# Nanobody substitutions against a Hydrogenovibrio PilZ domain protein

The target is a PilZ domain-containing protein from Hydrogenovibrio.

Target sequence: MLFNNPSVHTERAARVRGQTVTVDAVLTEISISGVVVISPKRASIGTRVEVFFEIPAKGYFRELSTTGFVEHFHSADNGFLLGIRFEDVPDEIKDYIQDFIDYKERLHQLGKKTHHKPDNS

Starting nanobody, numbered sequentially along the chain: DVQLVESGGGLVQPGGSLRLSCAASESTASIYNMAWYRQGPGEQRELVAVILVSGITAYADSVKGRFTISRDNAKNMVYLLMSNLRPEDTAVYYCNRLFREPWGQGTQVTVSS

The predicted pose of the binder on its target:
Amino acid sequence: MLFNNPSVHTERAARVRGQTVTVDAVLTEISISGVVVISPKRASIGTRVEVFFEIPAKGYFRELSTTGFVEHFHSADNGFLLGIRFEDVPDEIKDYIQDFIDYKERLHQLGKKTHHKPDNS
Amino acid sequence: DVQLVESGGGLVQPGGSLRLSCAASESTASIYNMAWYRQGPGEQRELVAVILVSGITAYADSVKGRFTISRDNAKNMVYLLMSNLRPEDTAVYYCNRLFREPWGQGTQVTVSS
């Protein structure tokens, strides 16, 4: 599977940069090993891309980027679902992503105990 | 953790239809991106359908136009409606969160005359 690490869903702006084109996309799932985005343009499996996104981590909003390869491609209702496996992620970026995952998991657990809906962002 | 139980499989003739169900133990189907996977005899497991929290759906090319994924948040259920079934759709079908290894025993679908 694309993720062999914990992942969380989200709904945040992202950008995906290929060789000649950069598109605005929506980040829908994130882990330290990869991401899922909804893209307005298709990308072939094996395409190397750079993904830009912003997450709250370690007290601040972090503007992050990392490179990866399109490993999954599926037609979606309003575009294309791309599963992107990161190729080499610096430890600092992994730490930010893991902090965001831990935060989302804590919100989910708190929402269950208080019957409030967890924050999806 | 989340418990997911697949059901609705069976033996069906080519061209037939089946609806698979995925019952979640909690309100988890509404807060996770969910997927159906399948594994045929001697094959690797493949993702066939996705439904995102936003309601957006996506499909593998091999099933596009024949399969429909849906979700009923009130019942905490995810469904896969399979139409115009072919012998190559024979597999054990699993549900789980998107891009997670399936946990359950799955439900067998056999398409044979």

All structures and outcomes described here are computed predictions, not laboratory measurements.

## 1. T57I

The T57I mutant is predicted to match the parent in affinity and is not kept. Binder residue 57, in CDR2, forms a backbone-to-backbone hydrogen bond with target D77. Isoleucine retains it and adds another from its backbone to D77. Main-chain bonding probably explains why either side chain serves.

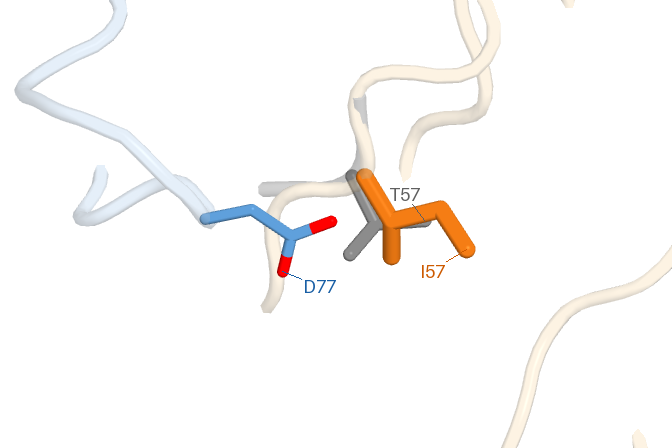
T57I beside target D77, with the old side chain in gray, the new one in orange and target residues in blue. The close-ups each come from a single predicted structure, whose polar contacts are dashed; the discussion ignores those that don't recur across predictions.

## 2. L52F

As for L52F, the modelled binder ends up binding far worse. The CDR2 leucine rests against target strand residues T28 and I38. Phenylalanine keeps these and also reaches target V36 and L81, so lost contacts are not the explanation. The rigid ring may simply fit this surface less comfortably, and leucine stays.

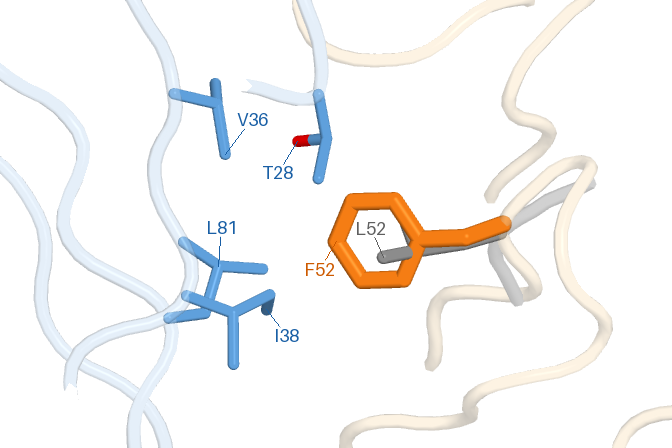
L52F with target T28, V36, I38 and L81.

## 3. E26S

Computed against the parent, E26S leaves binding essentially flat. The CDR1 glutamate forms a salt bridge with K112 on a target helix, whereas the short, neutral serine finds no lasting partner. The bridge seems to contribute little, as is common for charge pairs exposed to water. The parent is unchanged.

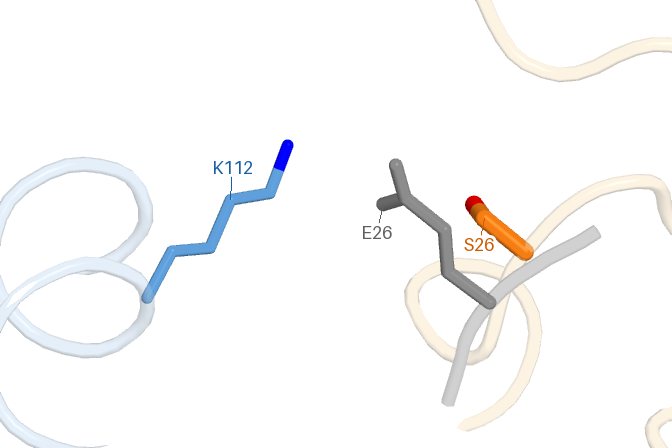
E26S with target K112.

## 4. M34R

With M34R applied, predicted binding is enhanced, and this mutant becomes the parent. Neither side chain at this CDR1 position holds a steady contact with the target, but other residues gain. Binder N33 adds a hydrogen bond to target T28, binder R97 forms a salt bridge with target E29, and binder F99 reaches target L81. The effect is presumably indirect, perhaps a shift in how the loops sit.

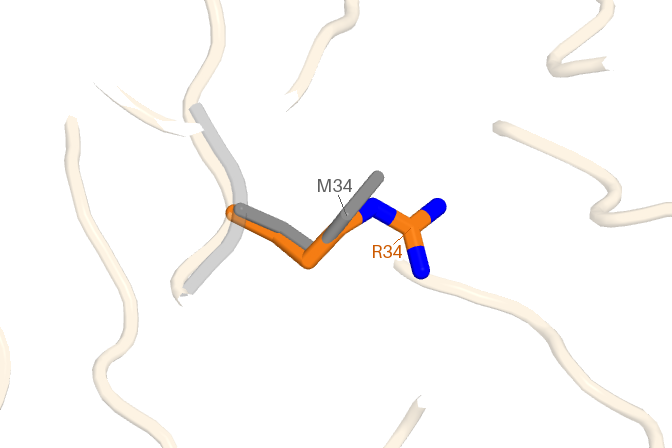
M34R, with no target residue near enough to be drawn.

## 5. I31R

I31R improves on the parent in predicted affinity and is carried forward alongside M34R. The CDR1 isoleucine only leans on target H108. Arginine preserves that contact, hydrogen-bonds to the histidine and forms a salt bridge with target E105. A long chain with a positive tip seems well matched to this helix.

Elsewhere, binder R97 gains a hydrogen bond to target S7, and binder R100 one to the backbone of target N5. In exchange, binder A58 leaves target L81, and binder Y59 loses its backbone bond to target S75.

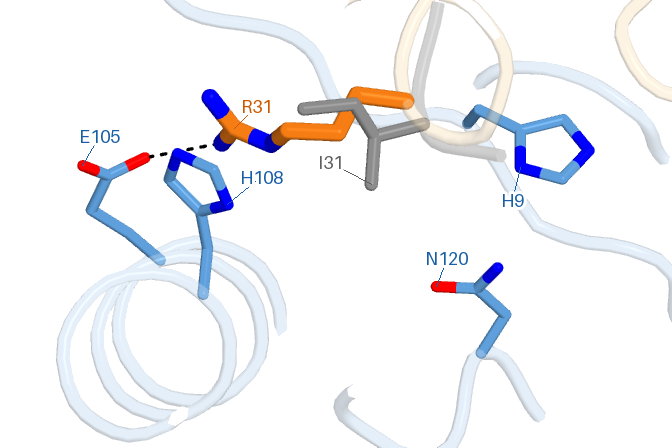
I31R with target H9, E105, H108 and N120.

## 6. E101L

The E101L mutant shows a loss of predicted affinity and is set aside. Both side chains at this CDR3 position touch target M1. Binder A58 and Y59 recover their contacts, and binder F99 reaches M1 too, but hydrogen bonds from binder R97, F99 and R100 to target S7, F3 and N5, respectively, disappear. Glutamate may help hold CDR3 in register with the target's N-terminal loop.

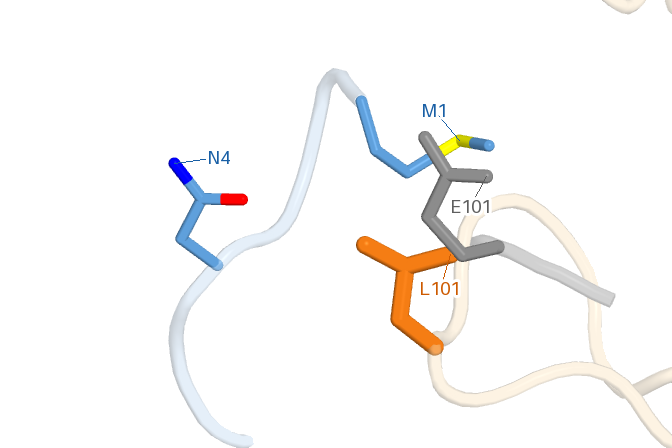
E101L with target M1 and N4.

## 7. Y59D

With Y59D, the binder is expected to bind about as well as before. The CDR2 tyrosine only grazes target S75, and aspartate makes similarly faint contact with target H74 and S75. The salt bridge between binder E26 and target K112 also lapses, again without evident cost. Neither side chain appears to offer much here, and the parent stands.

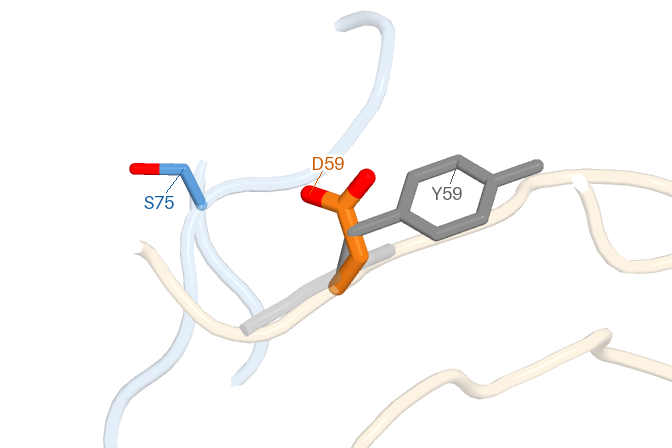
Y59D with target S75.

## 8. R100E

Computed against the parent, R100E is strongly negative for binding and is discarded. The CDR3 arginine lies along target F3 and hydrogen-bonds to target S7 and the backbones of F3 and N5. The mutant cannot be placed reliably on the target. Glutamate is shorter and cannot donate hydrogen bonds from its side chain, which plausibly undoes the grip on this loop.

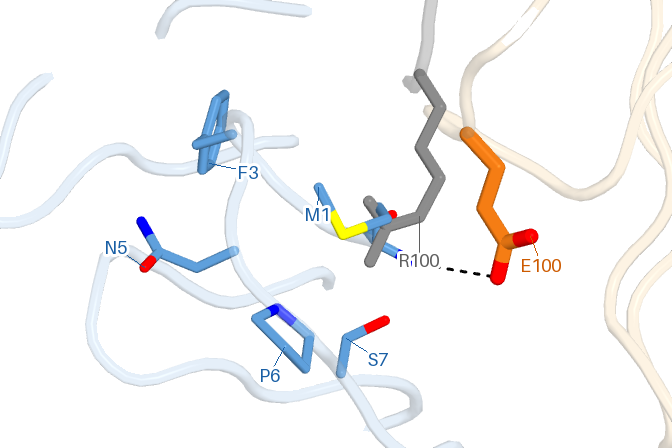
R100E with target M1, F3, N5, P6 and S7.

## 9. R31F

Applying R31F reduces predicted binding, so arginine stays. Phenylalanine still touches target H108 and reaches target P118 and N120, but it gives up the salt bridge to E105 and the hydrogen bond to H108. Binder R97 and R100 also lose polar contacts, while binder Y32, A58 and Y59 gain contacts. As with the original isoleucine, a nonpolar side chain seems a poor substitute for arginine's polar tip.

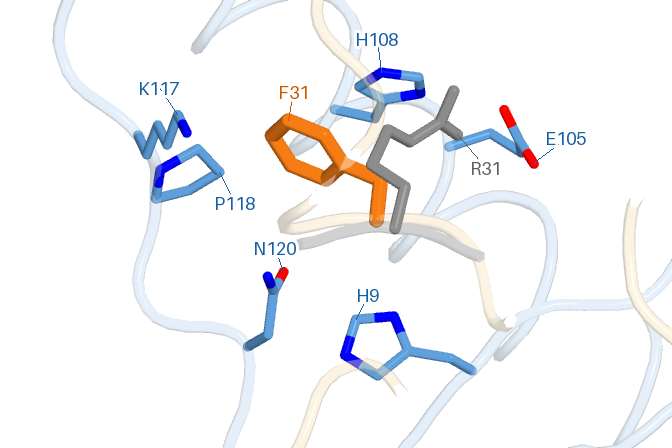
R31F with target H9, E105, H108, K117, P118 and N120.

## 10. R31E

R31E marks a steep decline from the parent in predicted affinity and is dropped. Arginine's contacts with target E105 and H108 vanish, leaving a backbone hydrogen bond to target H9. Despite some new contacts elsewhere, binder I56 and T57 also release target I38 and D77. Repulsion from E105 is a likely cause, consistent with positive charge faring best here and negative charge poorly.

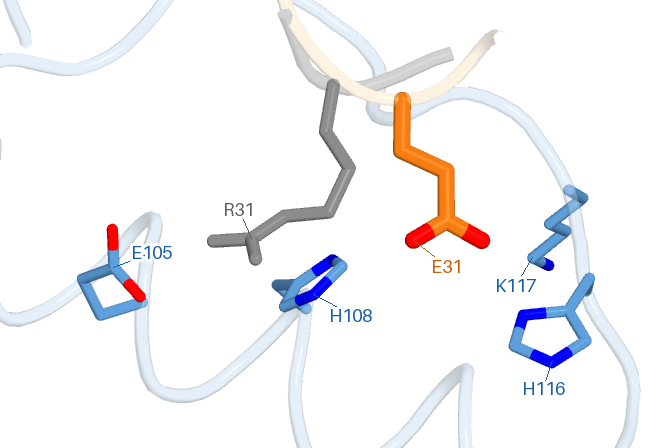
R31E with target E105, H108, H116 and K117.

## 11. Y59G

The Y59G mutant gains predicted affinity and becomes the parent, now M34R/I31R/Y59G. Where tyrosine only brushes target S75, glycine restores the backbone-to-backbone hydrogen bond, and neighbouring binder A58 returns to target L81. Aspartate achieved neither. Glycine's flexibility and lack of a side chain may let CDR2 settle against the target strand.

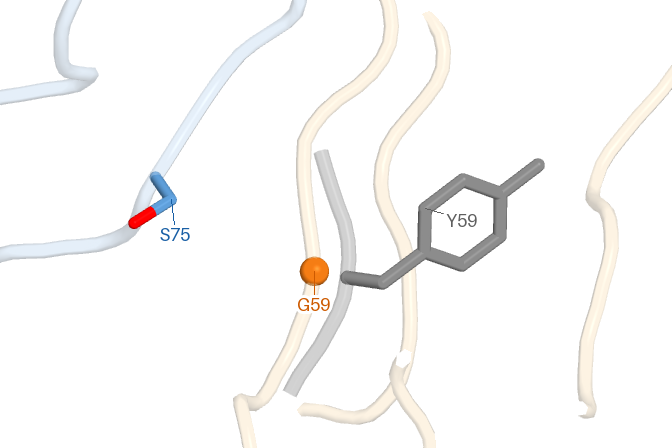
Y59G with target S75.

## 12. L98D

As for L98D, predicted binding ends up far worse, and the substitution is rejected. The CDR3 leucine sits against target V36, and with aspartate the model finds no dependable binding arrangement. A carboxylate on this nonpolar patch would have to shed water without compensation, and nearby target E29 may repel it.

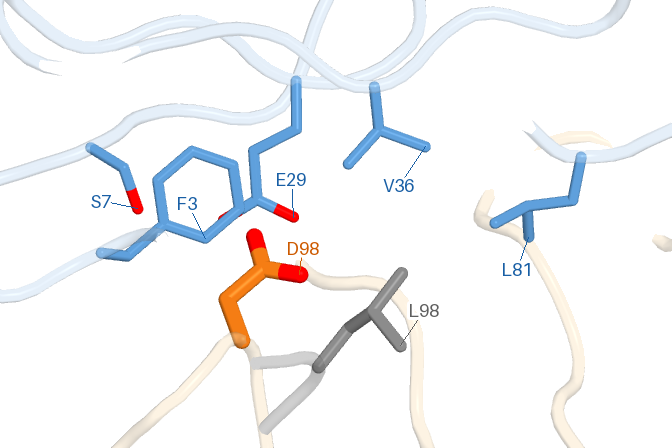
L98D, overlaid on the parent's pose, with target F3, S7, E29, V36 and L81.

## 13. A58L

The computed outcome of A58L is sharply negative for binding, so alanine remains. Its methyl group tucks against target A76 and L81, between binder residues 57 and 59, which both bond to the target's backbone. The leucine mutant yields no trustworthy complex. There is probably too little room for a large side chain where the two main chains run so close.

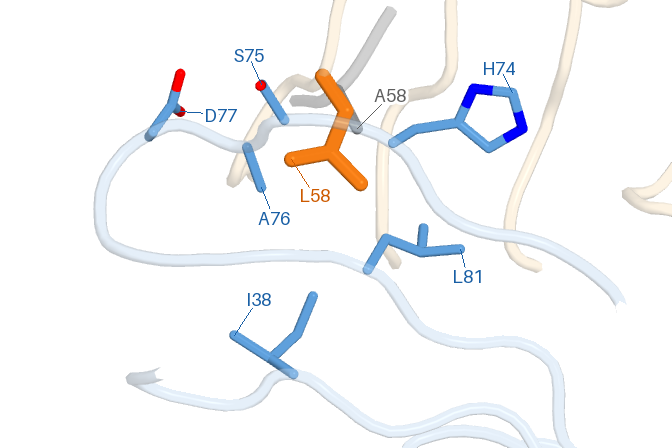
A58L, overlaid on the parent's pose, with target I38, H74, S75, A76, D77 and L81.

## 14. F99W

With F99W applied, binding is predicted to be maintained, and the parent is retained. The CDR3 phenylalanine nestles among target L2, F3, V36, H72 and L81, with a backbone hydrogen bond to F3. Tryptophan keeps that bond and most of the packing, though not against F3. It extends to target M1, H74, L82 and G83 and hydrogen-bonds to H72. The pocket appears to accept a larger ring without rewarding it.

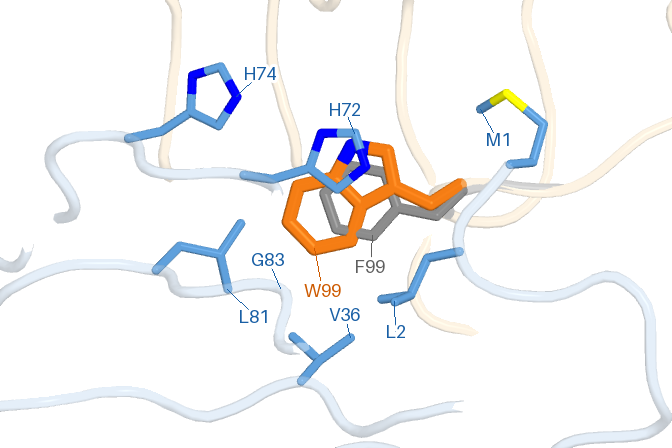
F99W with target M1, L2, V36, H72, H74, L81 and G83.

## 15. F99K

F99K falls far below the parent in predicted affinity and is not adopted. Phenylalanine's contacts bridge the target's N-terminal loop and its strands, and with lysine no convincing docked structure emerges. A flexible, charged chain probably cannot replace a flat ring in this largely nonpolar pocket.

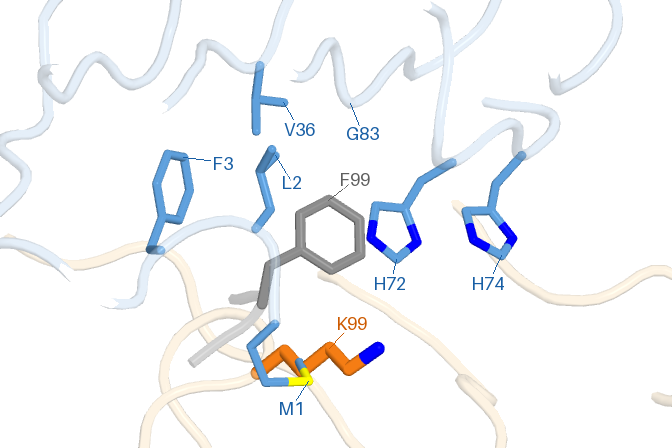
F99K, overlaid on the parent's pose, with target M1, L2, F3, V36, H72, H74 and G83.

## 16. I56V

The I56V mutant is at parity with the parent in predicted affinity and does not replace it. The CDR2 isoleucine touches target I38, while valine, one carbon smaller, touches target N78 instead. The exchange suggests that this particular contact with I38 is dispensable.

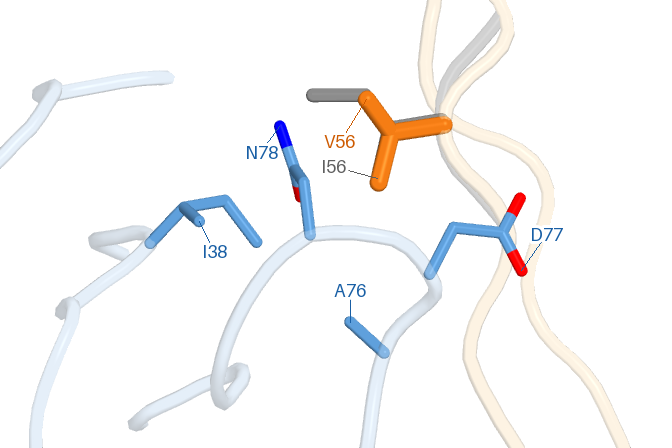
I56V with target I38, A76, D77 and N78.

## 17. F99A

With F99A, the binder is expected to bind much more weakly, and phenylalanine stays. Alanine removes the ring that contacts target L2, F3, V36, H72 and L81, and the mutant has no well-defined placement. Since alanine adds no charge, the likely problem is an unfilled pocket. Among the residues tried here, only the aromatics sustain predicted binding.

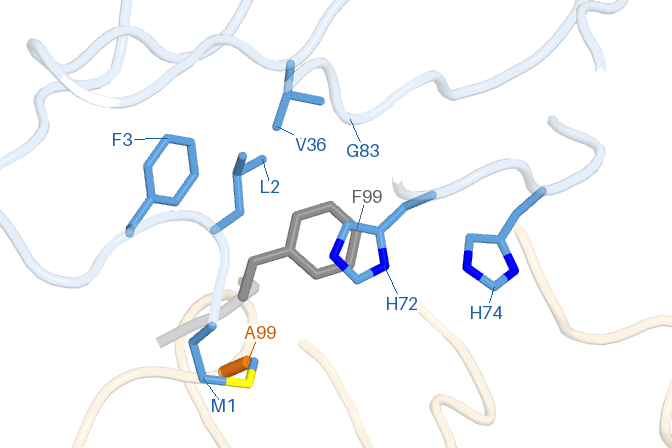
F99A, overlaid on the parent's pose, with target M1, L2, F3, V36, H72, H74 and G83.

## 18. N33Q

Computed against the parent, N33Q is neutral for binding and is not kept. The CDR1 asparagine hydrogen-bonds to target E29 and to both the backbone and side chain of target T28. The longer glutamine holds on to T28 but not E29, and binder V50, L52 and R97 each lose a contact. These losses carry no clear cost, perhaps because either amide can anchor at T28.

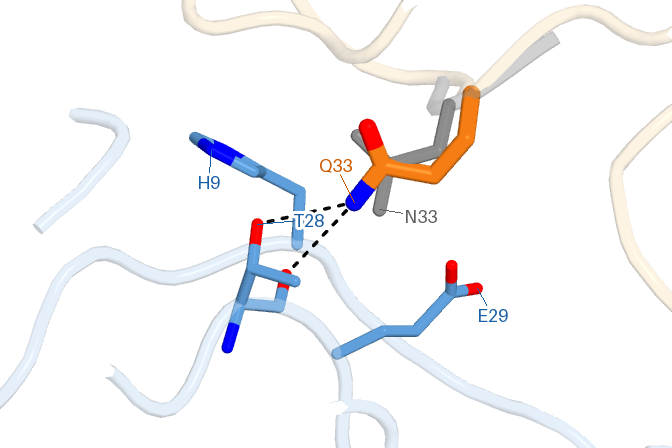
N33Q with target H9, T28 and E29.

## 19. A58V

Applying A58V lowers predicted binding, and alanine is retained. Valine keeps the contacts with target A76 and L81 and adds target H74. However, binder G59 loses its backbone bond to target S75, and binder V50 leaves L81. Extra bulk seems to pry CDR2 from the strand, which would also explain why the larger leucine fares worse still.

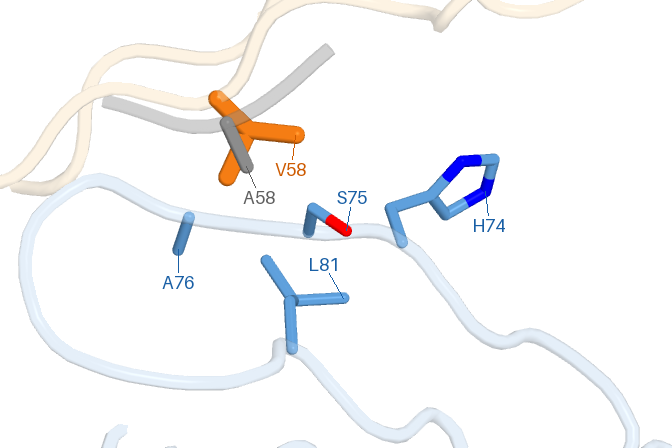
A58V with target H74, S75, A76 and L81.

## What the predictions favor

The best design is I31R/M34R/Y59G. It has a confidently modelled interface and is predicted to bind far better than the starting nanobody.

Final sequence: DVQLVESGGGLVQPGGSLRLSCAASESTASRYNRAWYRQGPGEQRELVAVILVSGITAGADSVKGRFTISRDNAKNMVYLLMSNLRPEDTAVYYCNRLFREPWGQGTQVTVSS

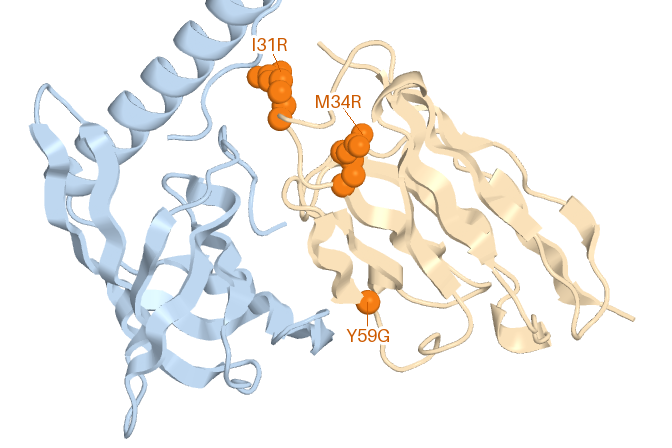
The final complex, with the target in pale blue, the binder in pale orange and the side chains that differ from the start as orange spheres.

In CDR3, the predictions favor an aromatic ring at binder position 99 to fill the pocket around target L2, F3, V36, H72 and L81, with nonpolar L98 beside it on V36. Binder R100 supplies hydrogen bonds to the target's N-terminal loop, and E101 is preferred to leucine.

In CDR1, they favor arginine at 31, facing target E105 and H108, and an amide at 33 for target T28. Arginine at 34 helps in the model without steady contact of its own.

In CDR2, they favor a close backbone approach to target S75 and D77, with alanine at binder position 58 and glycine at 59, while leucine at 52 covers target T28 and I38. Binder positions 26, 56 and 57 tolerate the substitutions tried.

The changes to avoid are negative charge at binder positions 31, 98 or 100, lysine or alanine at 99, and added bulk at 52 or 58. On this target, extra contacts alone do not reliably improve predicted binding, and matching each side chain's size and charge to its site appears to matter more.